Mutating a minibinder against a PadR-type regulator

The binder covers a helix on its target, along with parts of the neighbouring strands and loops. This surface mixes small, aromatic and charged residues. The target is a transcription regulator PadR N-terminal domain-containing protein from Cytophagales, and the binder is a helical design of 63 residues.

Target sequence: MKKLKLGAFEELVLLTTGVLQDNAYGVTIKLELEEQLNKSISLGALYSALQRLEEKGWVNSRIGGITEKQGGRRKQYFDITKEGMSILDEVRAMRNSLFDRLPQAKINLIKP

Starting binder: SRERARRLLEFLRRYIPDPREFREVVRRIAREVEENEGEIPDDDKEEAKILYQLFLAEEAAAQ

All structures and outcomes here are computed, and none is measured in an experiment. Each mutant is built on and compared with the incumbent, the best design so far. Residues belong to the binder unless marked as the target's.

The first mutant changes Phe11 to His and Ile16 to Leu. Phe11, in helix 1, lies against target Leu50, Gln51, Glu54 and Phe78, while loop residue Ile16 grazes target Gln76. True or false: mutant and incumbent are predicted to bind about equally?

Prediction: False; the mutant binds far worse and is dropped. It cannot be placed reliably on the target. Polar histidine may be a poor partner for target Leu50 and Phe78, though the effects of the two mutations cannot be separated.

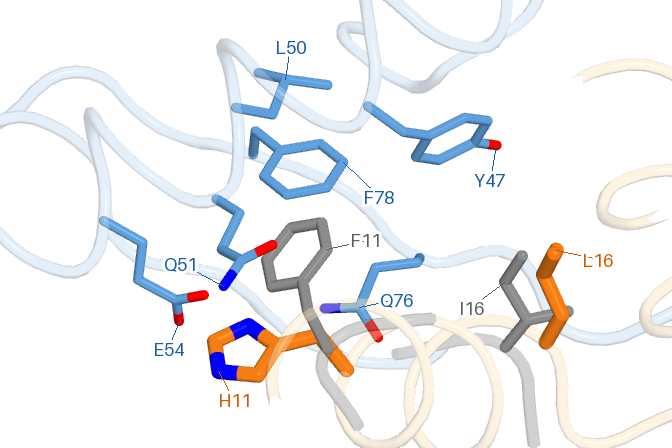
Phe11 to His and Ile16 to Leu, with old side chains gray, new ones orange, and target residues including Leu50, Gln76 and Phe78 blue. Each close-up shows one of several predicted models, with close polar atoms joined by dashes; the text follows the consensus of the predictions, so the two can differ.

Pro17, in the loop after helix 1, rests on target Ile63. After mutating Pro17 to Tyr, does predicted binding go down?

Prediction: No, it stays about level, and the incumbent remains. Tyrosine meets the same target residue, so its larger ring apparently adds little.

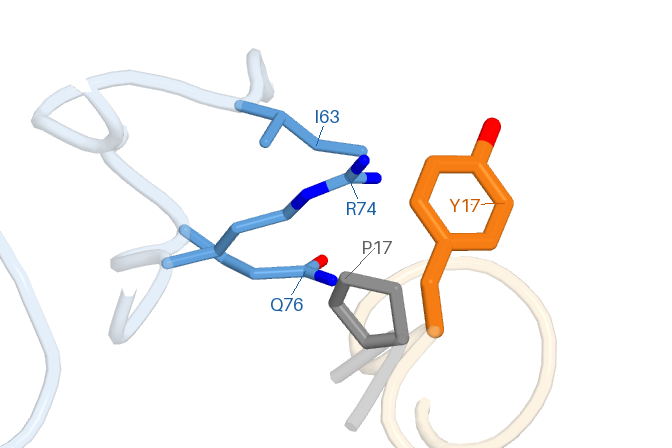
Pro17 to Tyr beside target Ile63, Arg74 and Gln76.

Arg7 in helix 1 forms a salt bridge with target Glu55, and loop residue Ile40 brushes target Ser42. Does changing Arg7 to Ile and Ile40 to His weaken or strengthen predicted binding?

Prediction: It weakens binding, so neither mutation is kept. No dependable bound arrangement emerges. Isoleucine cannot form the salt bridge, which is a plausible cost, but His40 may also contribute.

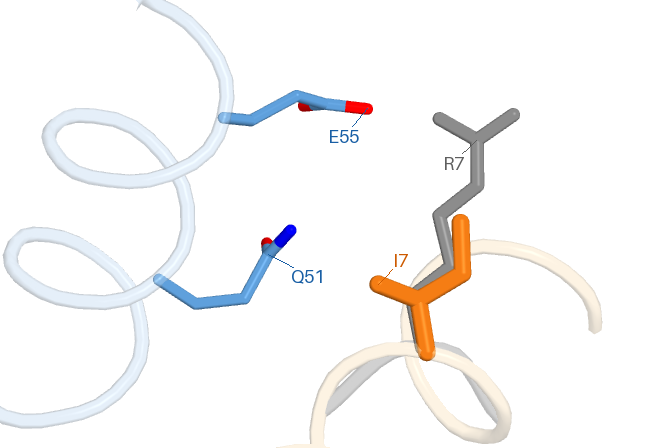
Arg7 to Ile, overlaid on the incumbent's pose, with target Gln51 and Glu55.

Another mutant changes Arg4 to Tyr and Leu8 to Gln, both in helix 1. Arg4 sits near the like charge of target Arg52, and Leu8 presses against target Tyr47 and Ser48. True or false: predicted binding is about the same as the incumbent's?

Prediction: False; it is far worse, and the mutant is set aside. Its position on the target is uncertain. Any relief from charge repulsion is probably outweighed by putting polar glutamine in a hydrophobic contact, although neither mutation is tested alone.

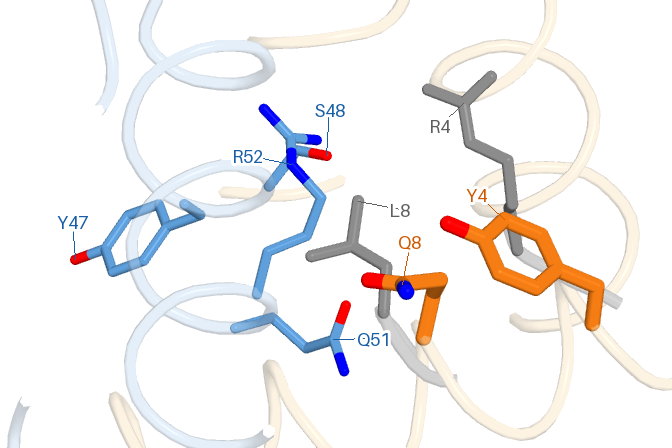
Arg4 to Tyr and Leu8 to Gln, overlaid on the incumbent's pose, with target Tyr47, Ser48 and Arg52.

Ile40 to Asn alters the loop residue that skims target Ser42. Does predicted binding fall?

Prediction: No, it holds roughly level, and the incumbent stays. Asn40 settles against target Ala45. This tolerance hints that the loss seen with Ile7 and His40 comes from position 7, though histidine need not behave like asparagine.

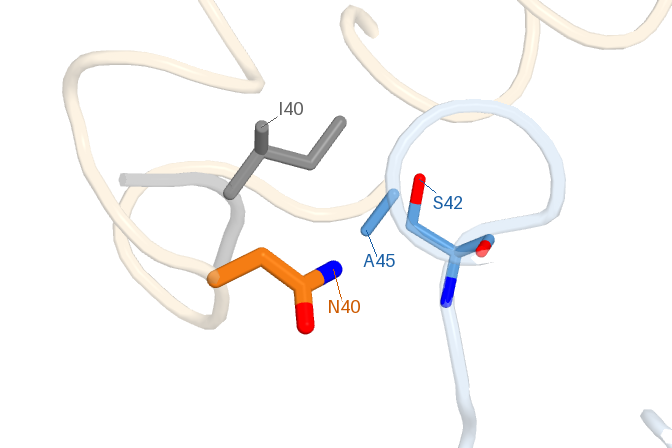
Ile40 to Asn near target Ser42 and Ala45.

Leu12 in helix 1 leans on target Tyr47. Does mutating Leu12 to Ser weaken or strengthen predicted binding?

Prediction: It weakens binding greatly, and Leu12 is retained. The mutant has no trustworthy placement. Small, polar serine probably cannot cover the target's aromatic ring as leucine does.

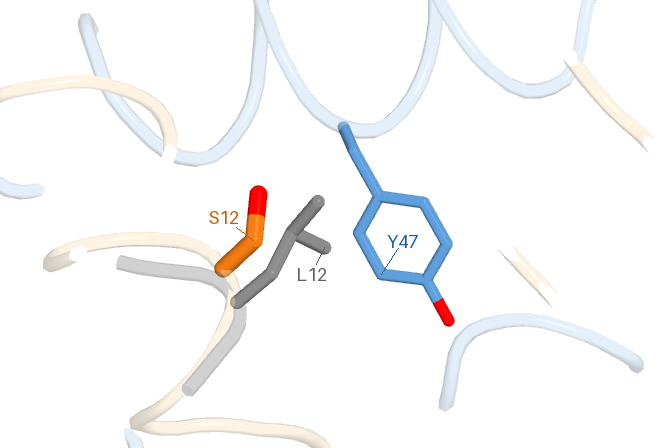
Leu12 to Ser, overlaid on the incumbent's pose, with target Tyr47.

Tyr15 to Ile changes the end of helix 1. The tyrosine lies against target Glu54, Ser61 and Gln76, with hydrogen bonds to the first two and a backbone hydrogen bond to the third. True or false: the two designs are expected to bind about equally?

Prediction: False; the mutant binds far better and becomes the incumbent. Ile15 nestles against target Tyr47 and Gln76, and elsewhere Asp44 gains contact with target Ala45. A compact hydrophobic group beside target Tyr47 seems worth more than the tyrosine's side-chain hydrogen bonds, which must compete with water.

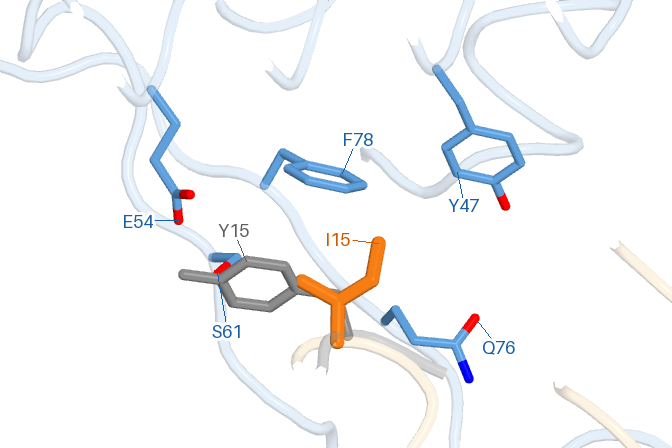
Tyr15 to Ile among target Tyr47, Glu54, Ser61 and Gln76.

Phe11 occupies the patch around target Leu50 and Phe78, while Ile16 now has no consistent target partner. After changing Phe11 to Met and Ile16 to Arg, does predicted binding drop?

Prediction: Yes, sharply, so the incumbent stands. The binder adopts a different pose, in which Met11 makes no lasting contact and Arg16 pairs with target Glu55 while lying against positively charged target Arg52. As with His11, losing the phenyl ring is a likely cause, but again position 16 changes too.

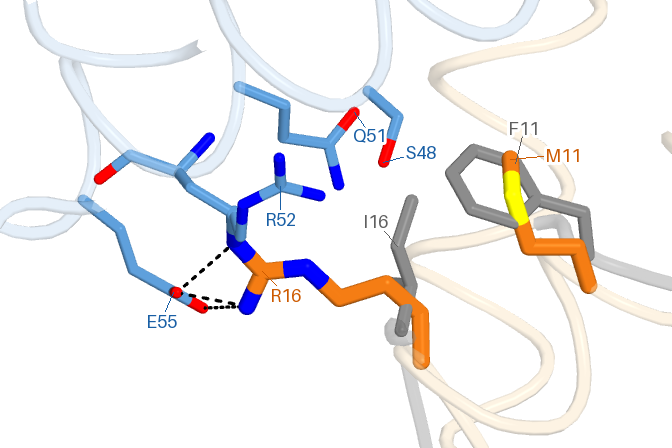
Phe11 to Met and Ile16 to Arg, with the incumbent overlaid on the mutant's pose, near target Gln51, Arg52 and Glu55.

Ile16 to Phe changes that same unengaged loop position on its own. Does it weaken or strengthen predicted binding?

Prediction: It strengthens binding, and Phe16 joins Ile15 in the incumbent. The ring reaches target Tyr47 and Gln76, probably extending the hydrophobic cluster formed by Leu8, Leu12 and Ile15.

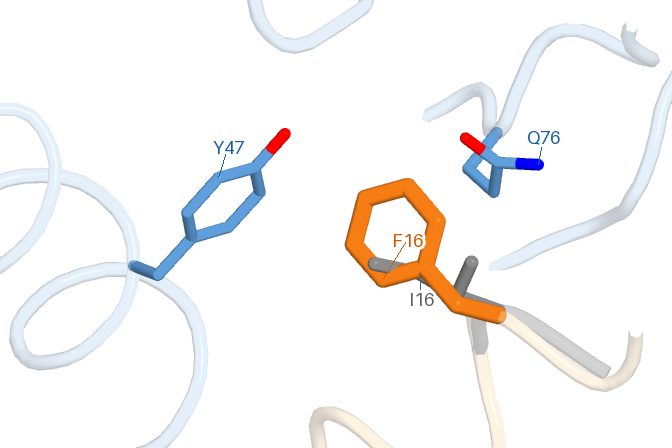
Ile16 to Phe beside target Tyr47 and Gln76.

Asp44 to Leu replaces a helix 3 residue in faint contact with target Ala45. True or false: predicted binding is about unchanged?

Prediction: True, and the mutation is not adopted. Leu44 covers target Gly44 and Ala45, and binder Glu47 gains a salt bridge with target Arg52. The added contacts do not explain the lack of improvement.

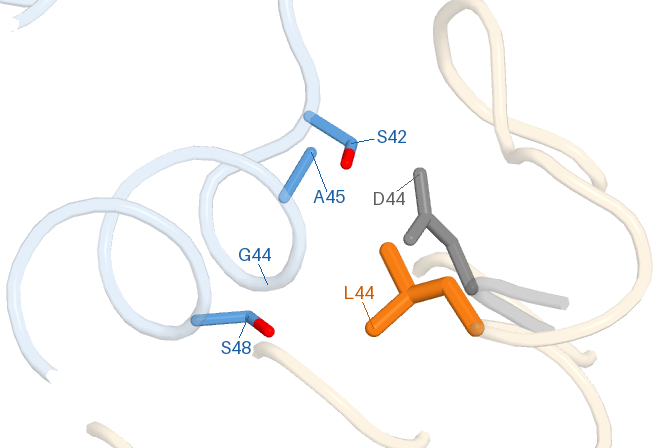
Asp44 to Leu near target Gly44, Ala45 and Ser48.

Neither Arg20 in helix 2 nor Ala48 in helix 3 keeps a regular contact with the target. After changing Arg20 to Glu and Ala48 to Leu, does predicted binding go down?

Prediction: No, it goes up, and both mutations enter the incumbent. Glu20 just reaches target Arg73, Leu48 rests on target Gly44, and Arg28 leaves target Leu43. The charge reversal may suit the nearby arginine, and leucine may fill the space over a glycine, but neither can be credited alone.

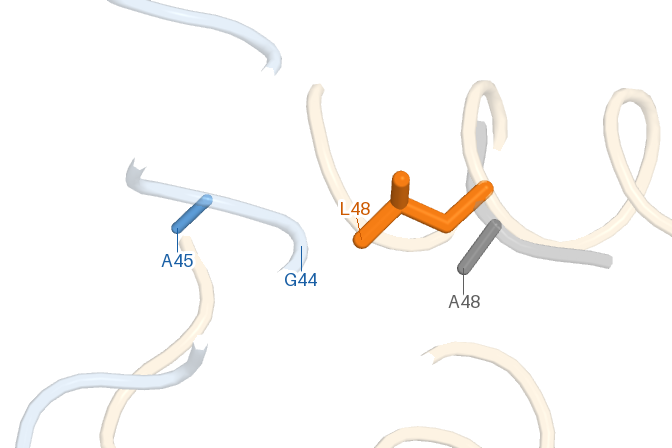
Ala48 to Leu beside target Gly44 and Ala45.

Glu24 in helix 2 makes a salt bridge with target Arg73. Does mutating Glu24 to Ala weaken or strengthen predicted binding?

Prediction: Neither; it is about steady, and Glu24 stays. Ala24 has no persistent target contact, while Arg28 returns to target Leu43 and nears the like charge of target Lys30. The bridge may be dispensable because other acidic binder residues lie near target Arg73.

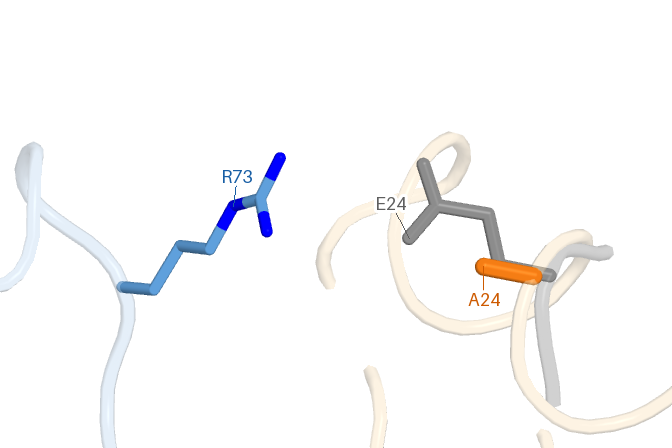
Glu24 to Ala with target Arg73.

Glu32 to Met alters a helix 2 residue that lies against target Ser42 and Leu43 and hydrogen-bonds to the backbone of target Leu43 and Gly44. True or false: mutant and incumbent are predicted to bind about equally?

Prediction: False; the mutant binds far worse and is discarded. Met32 keeps the packing but loses the hydrogen bonds. Arg28 and Ile29 gain contact with target Leu43, while Glu39 stops resting on target Lys39. The Glu32 carboxylate probably caps exposed backbone NH groups at the start of the target helix, which methionine cannot do.

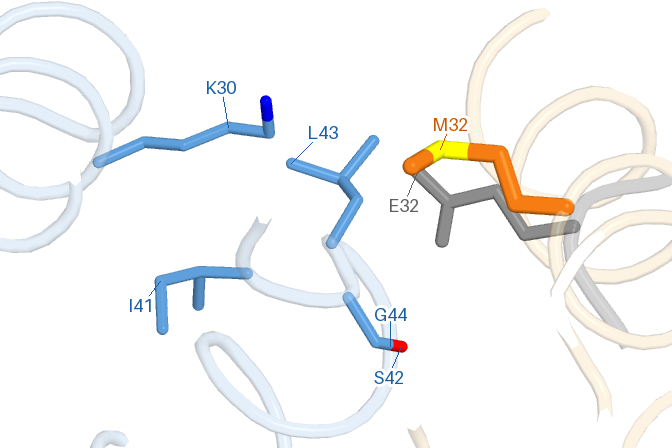
Glu32 to Met near target Ser42, Leu43 and Gly44.

In the incumbent, loop residue Pro17 only grazes target Ile63 and Gln76. After mutating Pro17 to Thr, does predicted binding decline?

Prediction: No, it stays about level, and proline is kept. Thr17 brushes target Ile63, and Arg28 regains target Leu43. Like the tyrosine mutant, this suggests a tolerant position at the rim of the interface.

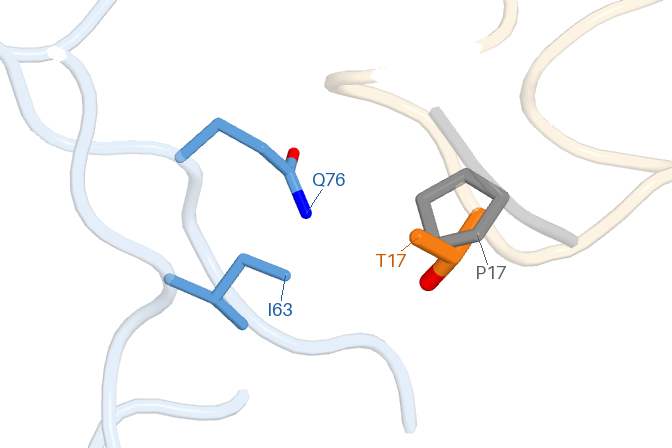
Pro17 to Thr beside target Ile63 and Gln76.

Arg14 in helix 1 forms a salt bridge with target Glu54 and a hydrogen bond with target Ser61, while Asp44 now pairs with target Arg52. Does changing Arg14 to His and Asp44 to Leu weaken or strengthen predicted binding?

Prediction: Neither; it is roughly steady, so the incumbent remains. His14 lightly touches target Ser61 and Ile63, and Leu44 sits on target Ala45 and Ser48. Arg28 and Ile29 pick up target Leu43, while Glu47 loses its hydrogen bond to target Ser48. Either the salt bridges contribute little or the new packing offsets their loss.

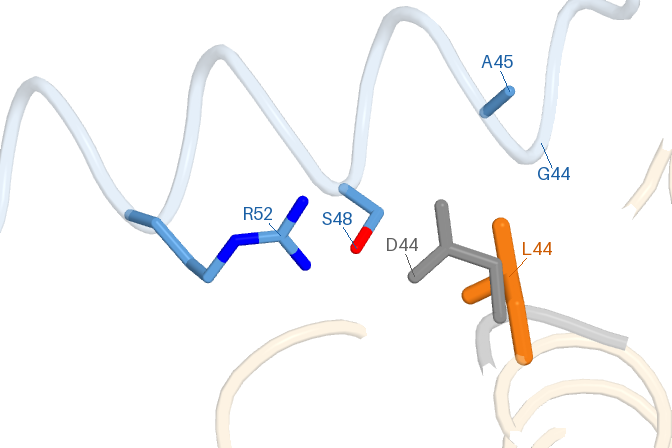
Asp44 to Leu among target Ala45, Ser48 and Arg52.

Arg7 to Tyr is combined with Glu32 to Phe. Arg7 pairs with target Glu55, and Glu32 contacts target Ser42 and hydrogen-bonds to the backbone of target Leu43 and Gly44. True or false: predicted binding roughly matches the incumbent's?

Prediction: False; it is far worse, and neither mutation is kept. Tyr7 merely skims target Gln51, and Phe32 rests on target Ser42 without the hydrogen bonds. Leu8 loses target Gln51, and Glu39 loses its packing and salt bridge with target Lys39. Judging by Met32, removing the glutamate could be enough, though losing Arg7 may add to the cost.

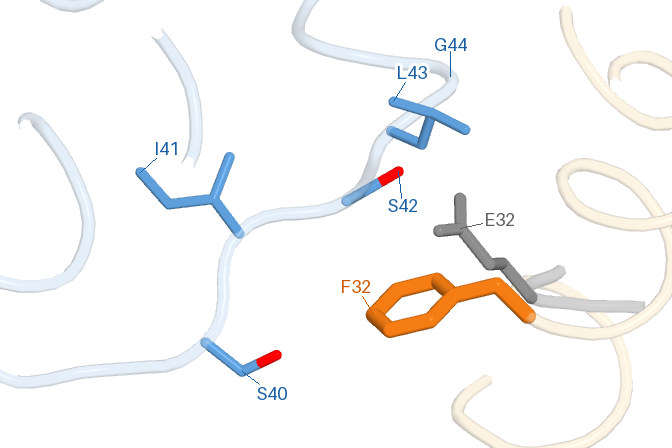
Glu32 to Phe near target Ser42, Leu43 and Gly44.

The best design overall carries Tyr15 to Ile, Ile16 to Phe, Arg20 to Glu and Ala48 to Leu. It is predicted to bind far better than the starting binder, and its interface is modelled with confidence.

Best design: SRERARRLLEFLRRIFPDPEEFREVVRRIAREVEENEGEIPDDDKEELKILYQLFLAEEAAAQ

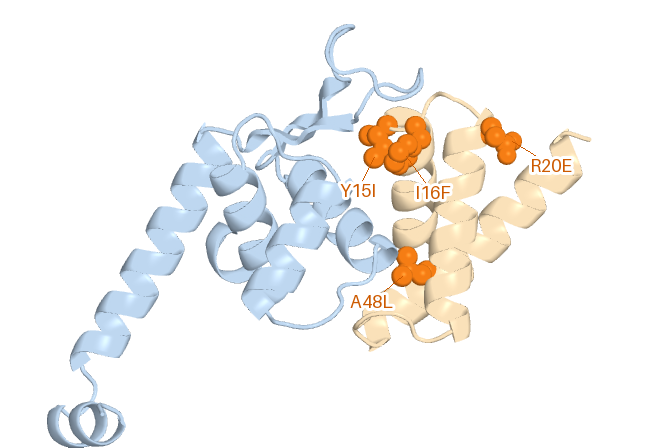
The whole final complex, with the target pale blue, the binder pale orange, and side chains that differ from the start as orange spheres.

The predictions favor a binder that surrounds target Tyr47 with hydrophobic side chains: leucines at 8 and 12, isoleucine rather than tyrosine at 15, and phenylalanine at 16. Single mutations support the last three positions. Leu8, and Phe11 against target Leu50 and Phe78, also appear important, though that evidence comes from double mutants.

Among polar contacts, the predictions most clearly favor Glu32 at the start of the target helix. Double mutants give less certain support to Arg7 opposite target Glu55, and to Glu20 near target Arg73 combined with Leu48 over target Gly44. Positions 14, 17, 24 and 44 tolerate the replacements tried without predicted gain, as does position 40 with asparagine. The changes to avoid are those that put small or polar residues into the hydrophobic face of helix 1, remove the phenyl ring at 11, or trade the Glu32 carboxylate for a hydrophobic group.